# Nanobody mutations against an archaeal sulfur carrier protein

The target was the molybdopterin synthase sulfur carrier subunit from an unclassified member of the Euryarchaeota. The starting nanobody was modelled against a site spanning a strand, a helix and adjoining loops, with both hydrophobic and charged side chains.

Target sequence: MNDAGGVKITLLAFGPLAETLNWKRNELTVPHSTKIDAVLRILEIDEWKSQGLLVAINGLRCGFEAELGQGDELALLPPVSGG

Starting nanobody: EVQLVESGGGLVQAGDSLRLSCTASGRTRESRAMAWFRQAPGKEREFVSVIFRVLDFTDYADSVRGRFSISADSAKNTVYLQMNSLKPEDTAVYYCAVSRPILDIFDIKVEDFDHWGQGTQVTVSS

Backbone model:
């Protein structure tokens, strides 16, 4: 259909988030300039933001407004509890 | 559970326009893509159009591009398909569908959708 309209990213989920999603690694295709926040909404985990979720693109922590590029690895890093 | 109700089908002549509506009841998912598929007699169900509001994304099958337009009213959980310049080959039952969470937006397949409406008949006479 369209061949140049988007990017393919890898999703990495850790800890209790991987249990919630029922996977540790997955792939997602999204349009160019898609922000991390949109991906969190697609995965229905945006409520984790208020619980201290951190995100990283290719190993570098970033904000939820960061845009995703072709081949990016998006890590979804749940908070480490104080215990 | 999600239930989808299509409306707006009918019998029209070539060149006419129709507007289909699909209203979701129950739990609605703005995080899911919504799509129209169609099935003509003796043929497989085929993709027509998709809207994915979270991604601000729409797309169309080549056979309808430029003639059909998909839109959504988030407040009403309703998706519309405006069908202009209708042709006899557009005759089919049109189905509304809601996607699974993970979807390849560049390779839309029937298997990616887990909730379907009952369908509405569109008949275009020459």
């Amino acid at each position: 259909m369209n061949d140049a309209g988007g990017v393919k990213i890898t999703l990495l989920a850790f800890g209790p988030l991987a249990e919630t999603l029922n996977w540790k690694r997955n792939e997602l295709t999204v349009p160019h300039s898609t922000k991390i926040d949109a991906v969190l909404r697609i995965l229905e985990i945006d409520e984790w933001k208020s619980q201290g979720l951190l995100v990283a693109i290719n190993g570098l922590r970033c904000g939820f407004e960061a845009e995703l590029g072709q081949g990016d690895e998006l890590a979804l890093l749940p908070p480490v509890s104080g215990g | 559970e999600v239930q989808l109700v299509e409306s707006g089908g009918g019998l029209v002549q070539a060149g006419d326009s129709l507007r289909l509506s699909c209203t979701a009841s129950g739990r609605t998912r703005e995080s899911r893509a919504m799509a129209w598929f169609r099935q003509a007699p003796g043929k497989e169900r085929e993709f027509v159009s998709v809207i994915f509001r979270v991604l601000d994304f729409t797309d169309y099958a080549d056979s309808v591009r430029g003639r059909f337009s998909i839109s959504a009213d988030s407040a009403k959980n309703t998706v519309y398909l405006q069908m202009n310049s209708l042709k006899p080959e557009d005759t089919a039952v049109y189905y509304c569908a809601v996607s699974r969470p993970i979807l390849d937006i560049f390779d839309i397949k029937v298997e990616d959708f887990d909730h379907w409406g009952q369908g509405t008949q569109v008949t275009v006479s020459s």

All structures and effects on binding described here came from a prediction model, not from laboratory measurements. Numbering is sequential along each chain rather than by an antibody scheme. Each trial mutated the best nanobody so far, called the reference, and its mutations were carried forward only where stated.

## Trial 1: Arg32→Lys and Ile102→Arg

Arg32 in CDR1 formed a salt bridge with target Glu44, and Ile102 in CDR3 rested on target Leu28. Predicted engagement of the target waned sharply. The model could not place the variant reliably, so its contacts were unknown. A charge beside a hydrophobic patch may have been costly, but neither mutation was tested alone.

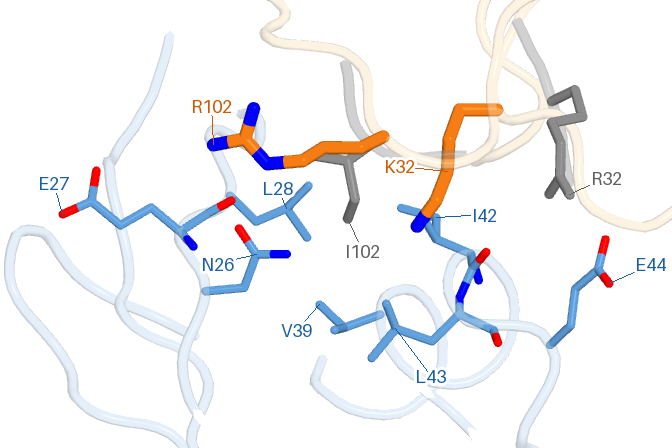
Ile102→Arg and Arg32→Lys overlaid on the reference pose near target Leu28 and Glu44, with old side chains gray, new ones orange and target residues blue. Here and below, any dashes link polar atoms that lie close in one sampled model; the text follows the consensus of the predictions, so the two can differ.

## Trial 2: Asp107→Arg

Asp107 in CDR3 had no consistent contact with the target. The variant looked like a worse binder than the reference in the prediction. Arginine found no partner either, so the contacts did not explain the loss.

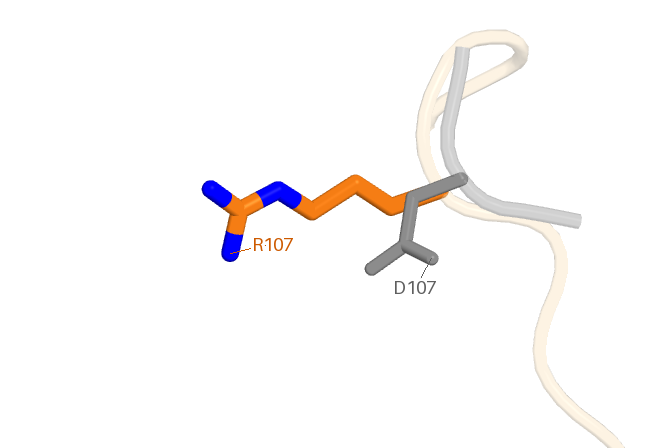
Asp107→Arg, with no target residue close enough to draw.

## Trial 3: Val54→Tyr and Phe106→Tyr

Val54 in CDR2 sat against target helix residues Ala38, Arg41 and Ile42, while Phe106 in CDR3 lay on target Asn2, Gly5, Gly6 and Thr29. Following these mutations, the nanobody was predicted to bind more weakly. No dependable complex emerged. Crowding at position 54 or a buried hydroxyl at 106 could have been responsible.

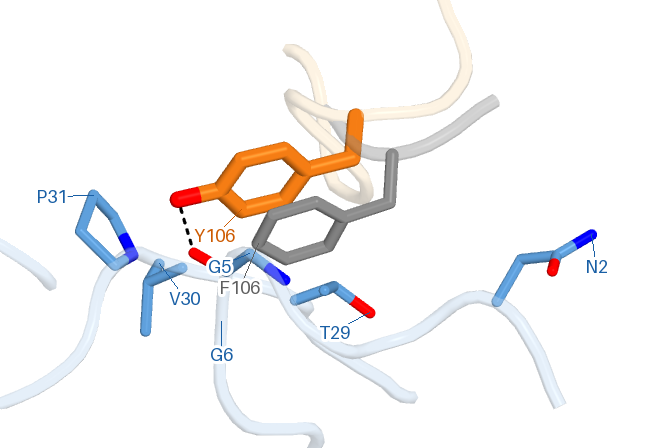
Phe106→Tyr near target Asn2, Gly5, Gly6 and Thr29.

## Trial 4: Ser31→Gly and Leu103→Phe

Ser31 in CDR1 hydrogen-bonded to target Glu44, and Leu103 in CDR3 only grazed target Leu28 and Thr29. Per the model, the pair probably boosted affinity, and this variant became the reference.

Phe103 nestled against target Asn26, Leu28 and Leu43, and both it and binder Ile105 gained backbone hydrogen bonds with target Thr29. Gly31 merely brushed target Arg41 and Ile42, while binder Phe52 left Ile42. The larger ring plausibly filled the space between strand and helix and settled CDR3 against the strand, although glycine may also have contributed.

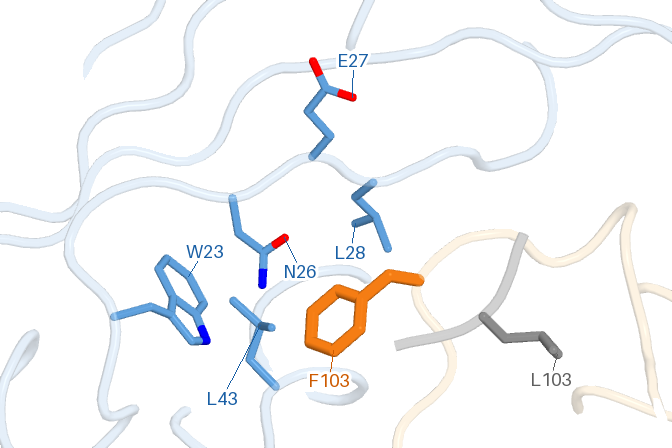
Leu103→Phe near target Asn26, Leu28 and Leu43.

## Trial 5: Phe57→Leu and Asp104→Asn

Phe57 in CDR2 leaned on target Pro31, and Asp104 in CDR3 on target Thr29. Carrying both mutations, the nanobody was probably a weaker binder, by the model's estimate. Asn104 kept its contact, but Leu57 scarcely reached the proline. Losing either the aromatic packing or the negative charge could have mattered.

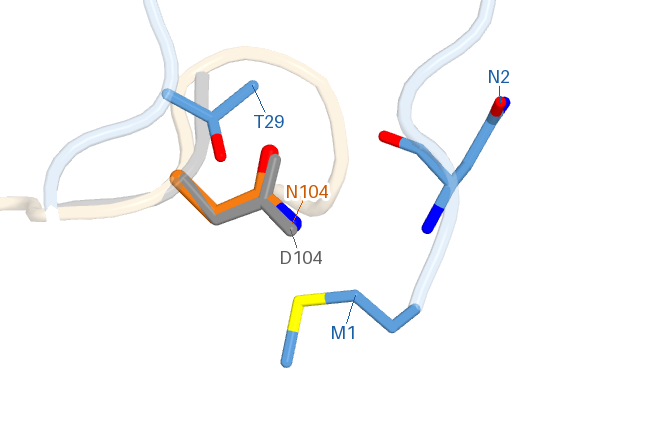
Asp104→Asn near target Met1, Asn2 and Thr29.

## Trial 6: Arg29→Ser and Arg32→Gln

Both CDR1 arginines formed salt bridges with target Glu44. The model estimated that replacing them left binding about the same. Both bridges vanished, while binder Leu55, Pro101 and Phe103 gained contacts with target Thr34, Glu44 and Trp23, respectively. That packing may have compensated, or the bridges were worth little, as is common where water competes for the charges.

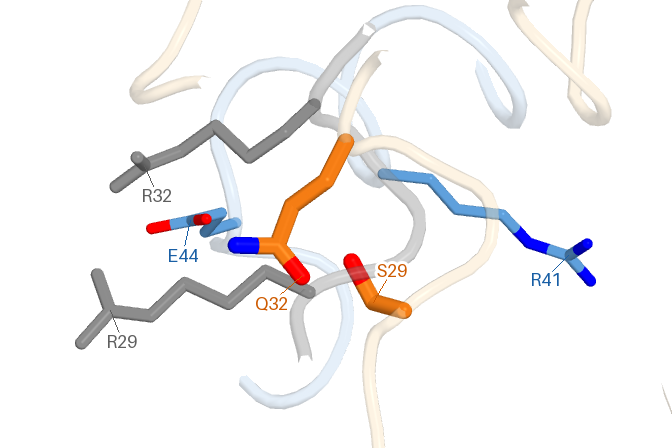
Arg29→Ser and Arg32→Gln near target Arg41 and Glu44.

## Trial 7: Arg29→His and Phe103→Leu

Arg29 paired with target Glu44, and Phe103 covered target Asn26, Leu28 and Leu43. Modelled engagement of the target waned. His29 still touched Glu44 and hydrogen-bonded to the backbone of target Arg41. Leu103 made only glancing contact, and both backbone bonds to target Thr29 disappeared, suggesting that the ring had held CDR3 in place.

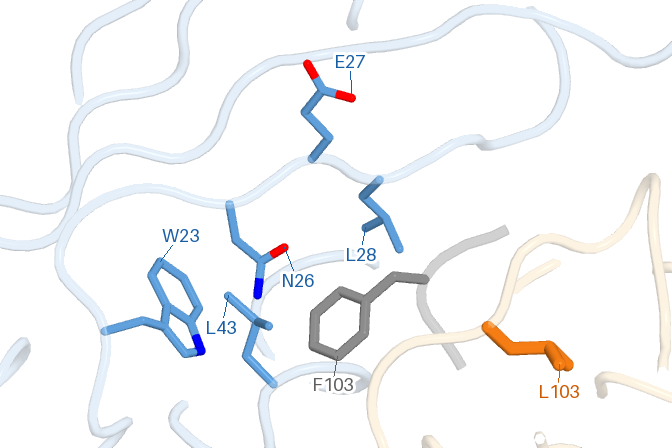
Phe103→Leu near target Asn26, Leu28 and Leu43.

## Trial 8: Leu55→Phe and Phe106→Met

Leu55 in CDR2 touched target Pro31 and Ile42, and Phe106 lay across target Gly6, Thr29 and Val30. In the prediction, this variant looked like a much worse binder. Phe55 spread onto target Val30, Thr34 and Ala38 as well, whereas Met106 reached only target Gly5. Lost packing at 106 may have outweighed the gain, or the ring at 55 fitted poorly despite its wider reach.

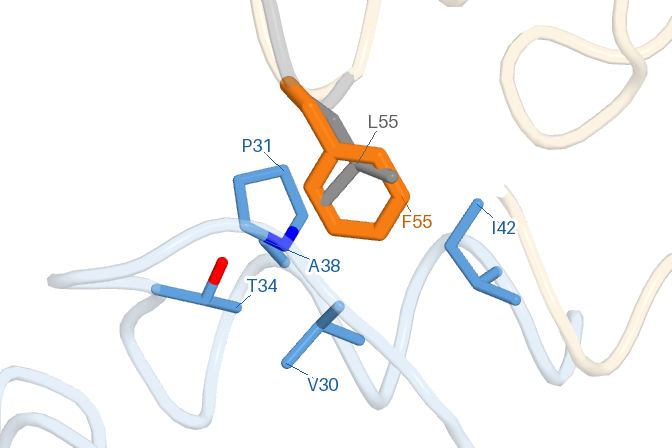
Leu55→Phe near target Val30, Pro31, Thr34, Ala38 and Ile42.

## Trial 9: Phe103→His and Asp104→Arg

Phe103 occupied the patch around target Leu28 and Leu43, with Asp104 next door on target Thr29. Following these mutations, predicted binding was far weaker. The model settled on no convincing arrangement. Polar histidine would likely suit the leucines poorly, though the charge reversal could also have hurt.

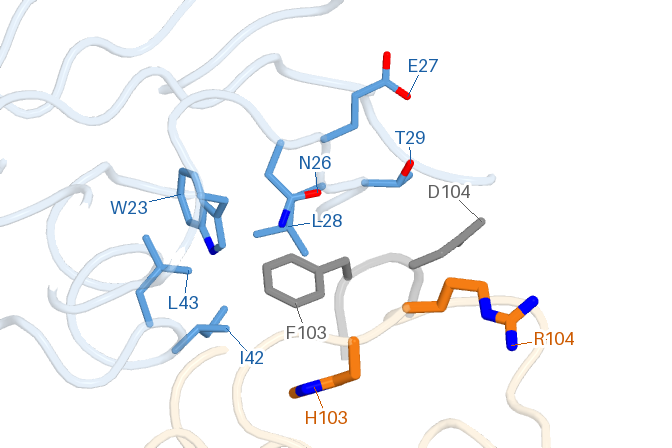
Phe103→His and Asp104→Arg near target Leu28, Thr29 and Leu43.

## Trial 10: Arg29→Pro

Arg29 lay against target Glu44 and paired with its charge. Per the model, proline probably did little to affinity. Pro29 kept the packing without the salt bridge, again suggesting that this charge was dispensable.

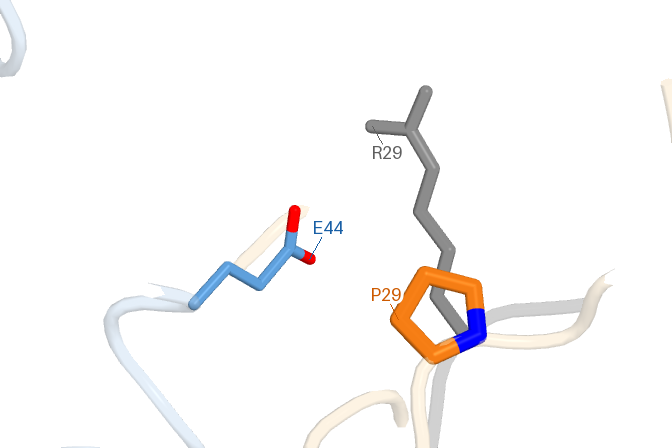
Arg29→Pro beside target Glu44.

## Trial 11: Asp107→Arg

Asp107 still lacked a stable target contact when this mutation was repeated on the newer reference. Carrying arginine, the nanobody was predicted to bind about as well as before. Arg107 also stayed clear of the target, so the contacts did not explain the difference from trial 2.

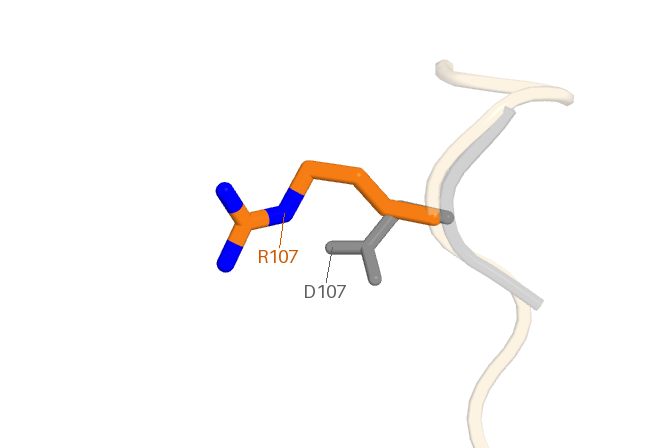
Asp107→Arg, with no target residue within drawing distance.

## Trial 12: Glu30→His and Gly31→Ala

Glu30 in CDR1 formed a salt bridge with target Arg41 while sitting near the like charge of target Asp46. Gly31 skimmed target Arg41 and Ile42. The model estimated that the mutations diminished binding.

His30 made no lasting contact, and Ala31 remained marginal. Binder Phe103 also lost target Asn26, Leu28 and its backbone bond to Thr29, so a change in CDR1 may have shifted how CDR3 sat.

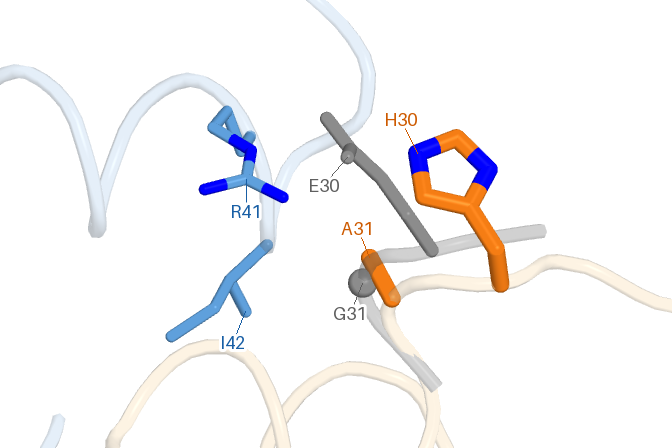
Glu30→His and Gly31→Ala near target Arg41 and Ile42.

## Trial 13: Phe52→Val

Phe52 in CDR2 no longer touched the target consistently. Predicted engagement intensified with valine, and the variant became the reference. Val52 made no regular contact either, but binder Leu55 gained target Thr34, binder Phe106 gained target Pro31, and binder Glu30 no longer sat near target Asp46. The benefit was presumably indirect, with a smaller side chain letting the loops settle.

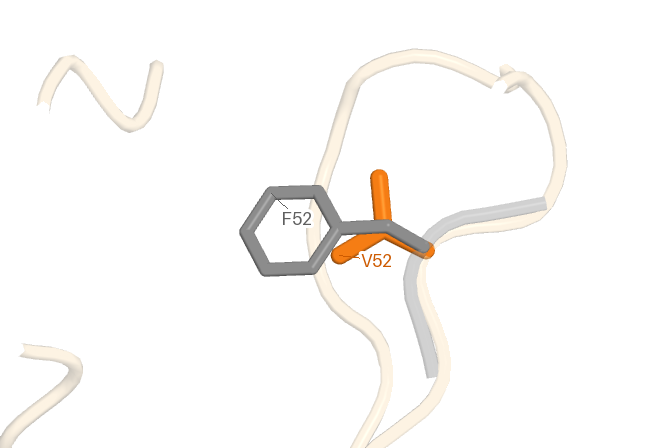
Phe52→Val, with no target residue near enough to show.

## Trial 14: Gly31→Ser and Phe103→Leu

These mutations reversed trial 4, replacing Gly31 at the edge of the target helix and Phe103 on target Asn26, Leu28 and Leu43. The variant looked like a far worse binder to the model. Ser31 met target Ile42. Leu103 kept the backbone bond to target Thr29 this time but packed only against Leu28, suggesting that the bond could not substitute for the ring's coverage.

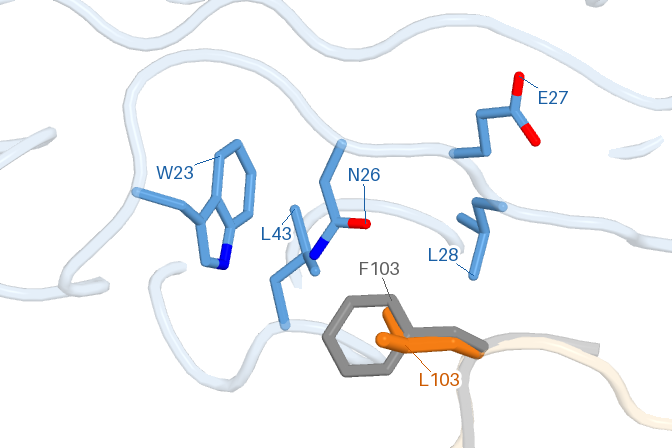
Phe103→Leu near target Trp23, Asn26, Leu28 and Leu43.

## Trial 15: Phe57→Lys and Phe103→Met

Phe57 now only grazed target Pro31, while Phe103 still spanned strand and helix. Following these mutations, the nanobody was expected to bind much more weakly. Lys57 stayed peripheral, Met103 hardly reached target Leu28, and both backbone bonds to target Thr29 were lost. Flexible methionine seemed a poor stand-in for a flat ring, although lysine may have added to the damage.

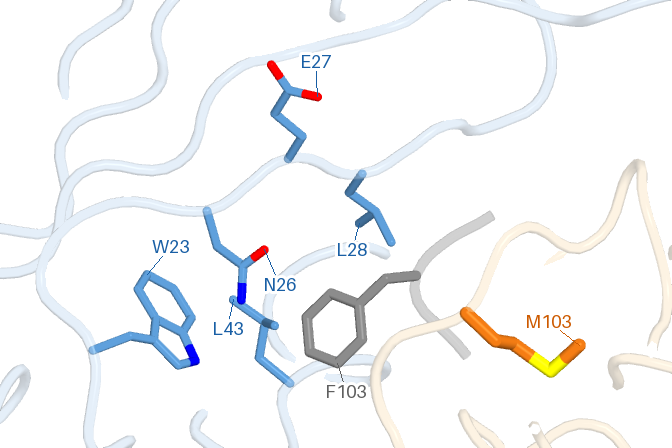
Phe103→Met near target Asn26, Leu28 and Leu43.

## Trial 16: Phe57→Leu and Ile102→Leu

Phe57 lightly touched target Pro31, as Ile102 did target Leu28 and Ile42. Per the model, the two leucines probably lowered affinity. Leu102 remained marginal, binder Leu57 and Phe106 picked up target Met1, and binder Leu55 lost target Thr34. Contacts with a potentially mobile chain end may have been a poor trade.

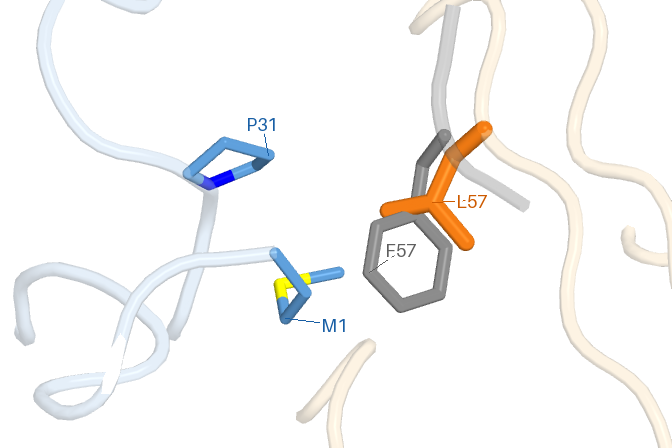
Phe57→Leu near target Met1 and Pro31.

## Trial 17: Arg29→Pro

Arg29 still paired with target Glu44 in the Val52 reference. Carrying proline, the nanobody was probably no different in computed binding. Pro29 again rested on Glu44, and binder Glu30 lost its packing against target Arg41 at no apparent cost. Position 29 seemed tolerant in both backgrounds.

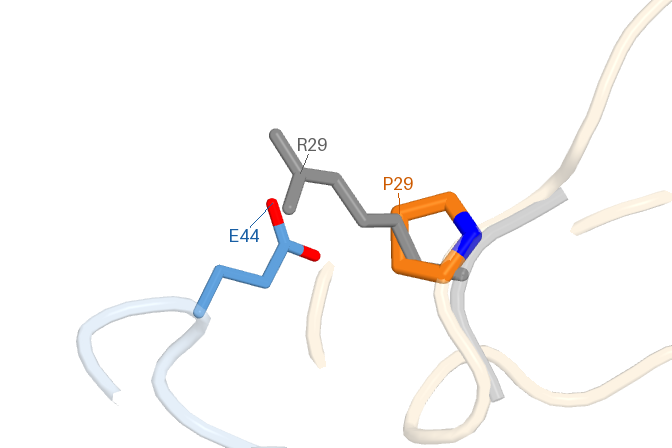
Arg29→Pro next to target Glu44.

## Trial 18: Thr28→Ile, Glu30→Asp and Asp107→Arg

Thr28 in CDR1 and Asp107 had no regular target partners, while Glu30 paired with target Arg41. The model estimated that the three mutations boosted binding, making this variant the reference.

Asp30 preserved the packing and salt bridge, Ile28 and Arg107 stayed off the target, and binder Arg29 gained a salt bridge with target Asp46. The shorter acid may have positioned CDR1 better, but no single mutation could be credited.

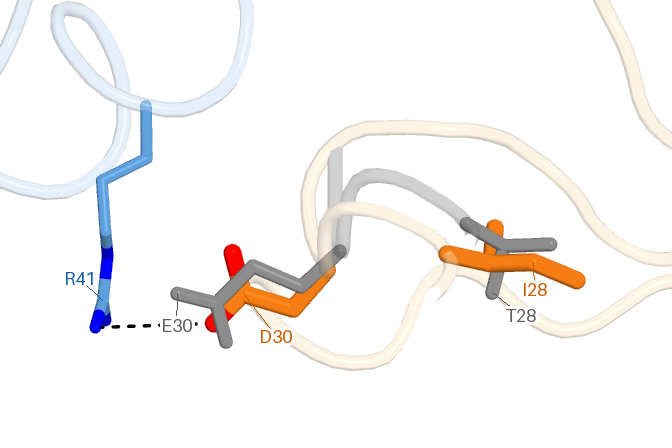
Glu30→Asp and Thr28→Ile, shown with target Arg41.

## Trial 19: Phe57→Leu and Asp104→Thr

Phe57 brushed target Pro31, and Asp104 rested on target Thr29. Predicted engagement fell steeply. Leu57 kept a faint contact, but Thr104 disengaged, and binder Ile105 lost both its backbone bond to target Thr29 and its packing on Pro31. Branched threonine may have distorted the loop, although every variant containing Leu57 had fared worse.

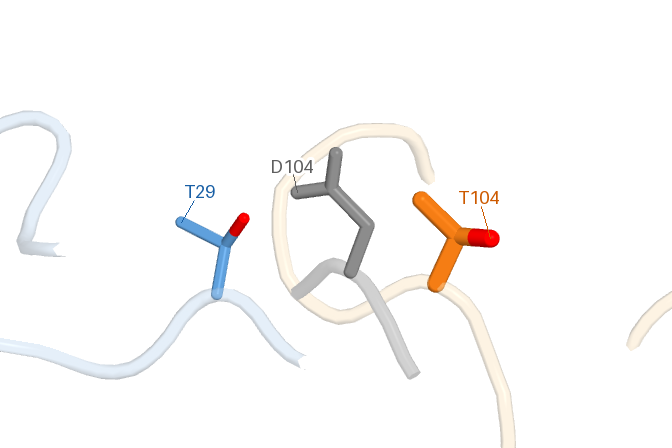
Asp104→Thr near target Thr29.

## The final design and what the predictions favored

The best design came from trial 18 and was predicted to bind far better than the start. It carried Thr28→Ile, Glu30→Asp, Ser31→Gly, Phe52→Val, Leu103→Phe and Asp107→Arg.

Final nanobody: EVQLVESGGGLVQAGDSLRLSCTASGRIRDGRAMAWFRQAPGKEREFVSVIVRVLDFTDYADSVRGRFSISADSAKNTVYLQMNSLKPEDTAVYYCAVSRPIFDIFRIKVEDFDHWGQGTQVTVSS

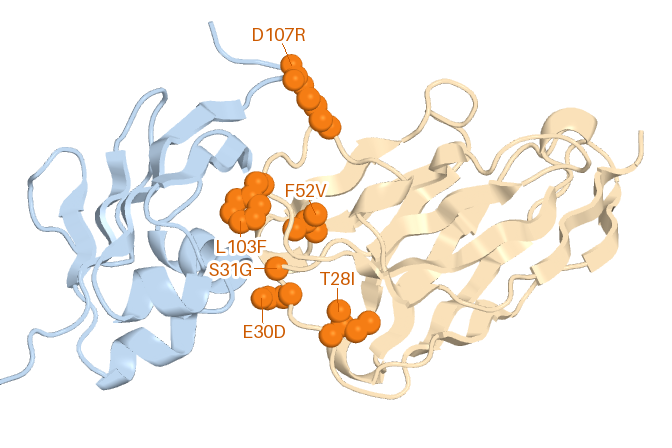
The final complex, with the target pale blue, the nanobody pale orange and side chains that differ from the start as orange spheres.

The predictions favored a CDR3 laid along the target strand, with binder positions 103 and 105 hydrogen-bonded to the backbone of target Thr29. They preferred phenylalanine at 103, covering target Asn26, Leu28 and Leu43, followed by Asp104 on Thr29 and hydrophobic Ile105 and Phe106 over target Val30 and Pro31.

Around the target helix, they favored aliphatic Val54 and Leu55, valine over phenylalanine at 52, and an acid at 30 facing target Arg41. Binder Arg29 finished paired with target Asp46 and Glu47, and binder Arg32 with target Glu44, though both arginines had earlier been replaceable.

The predictions disfavored variants with leucine, methionine or histidine at 103, aromatic rings at 54 or 55, or replacements for Phe57, Ile102, Asp104 or Phe106. All of those mutations came in pairs, so each warning is an inference, with the strongest case for keeping the ring at 103.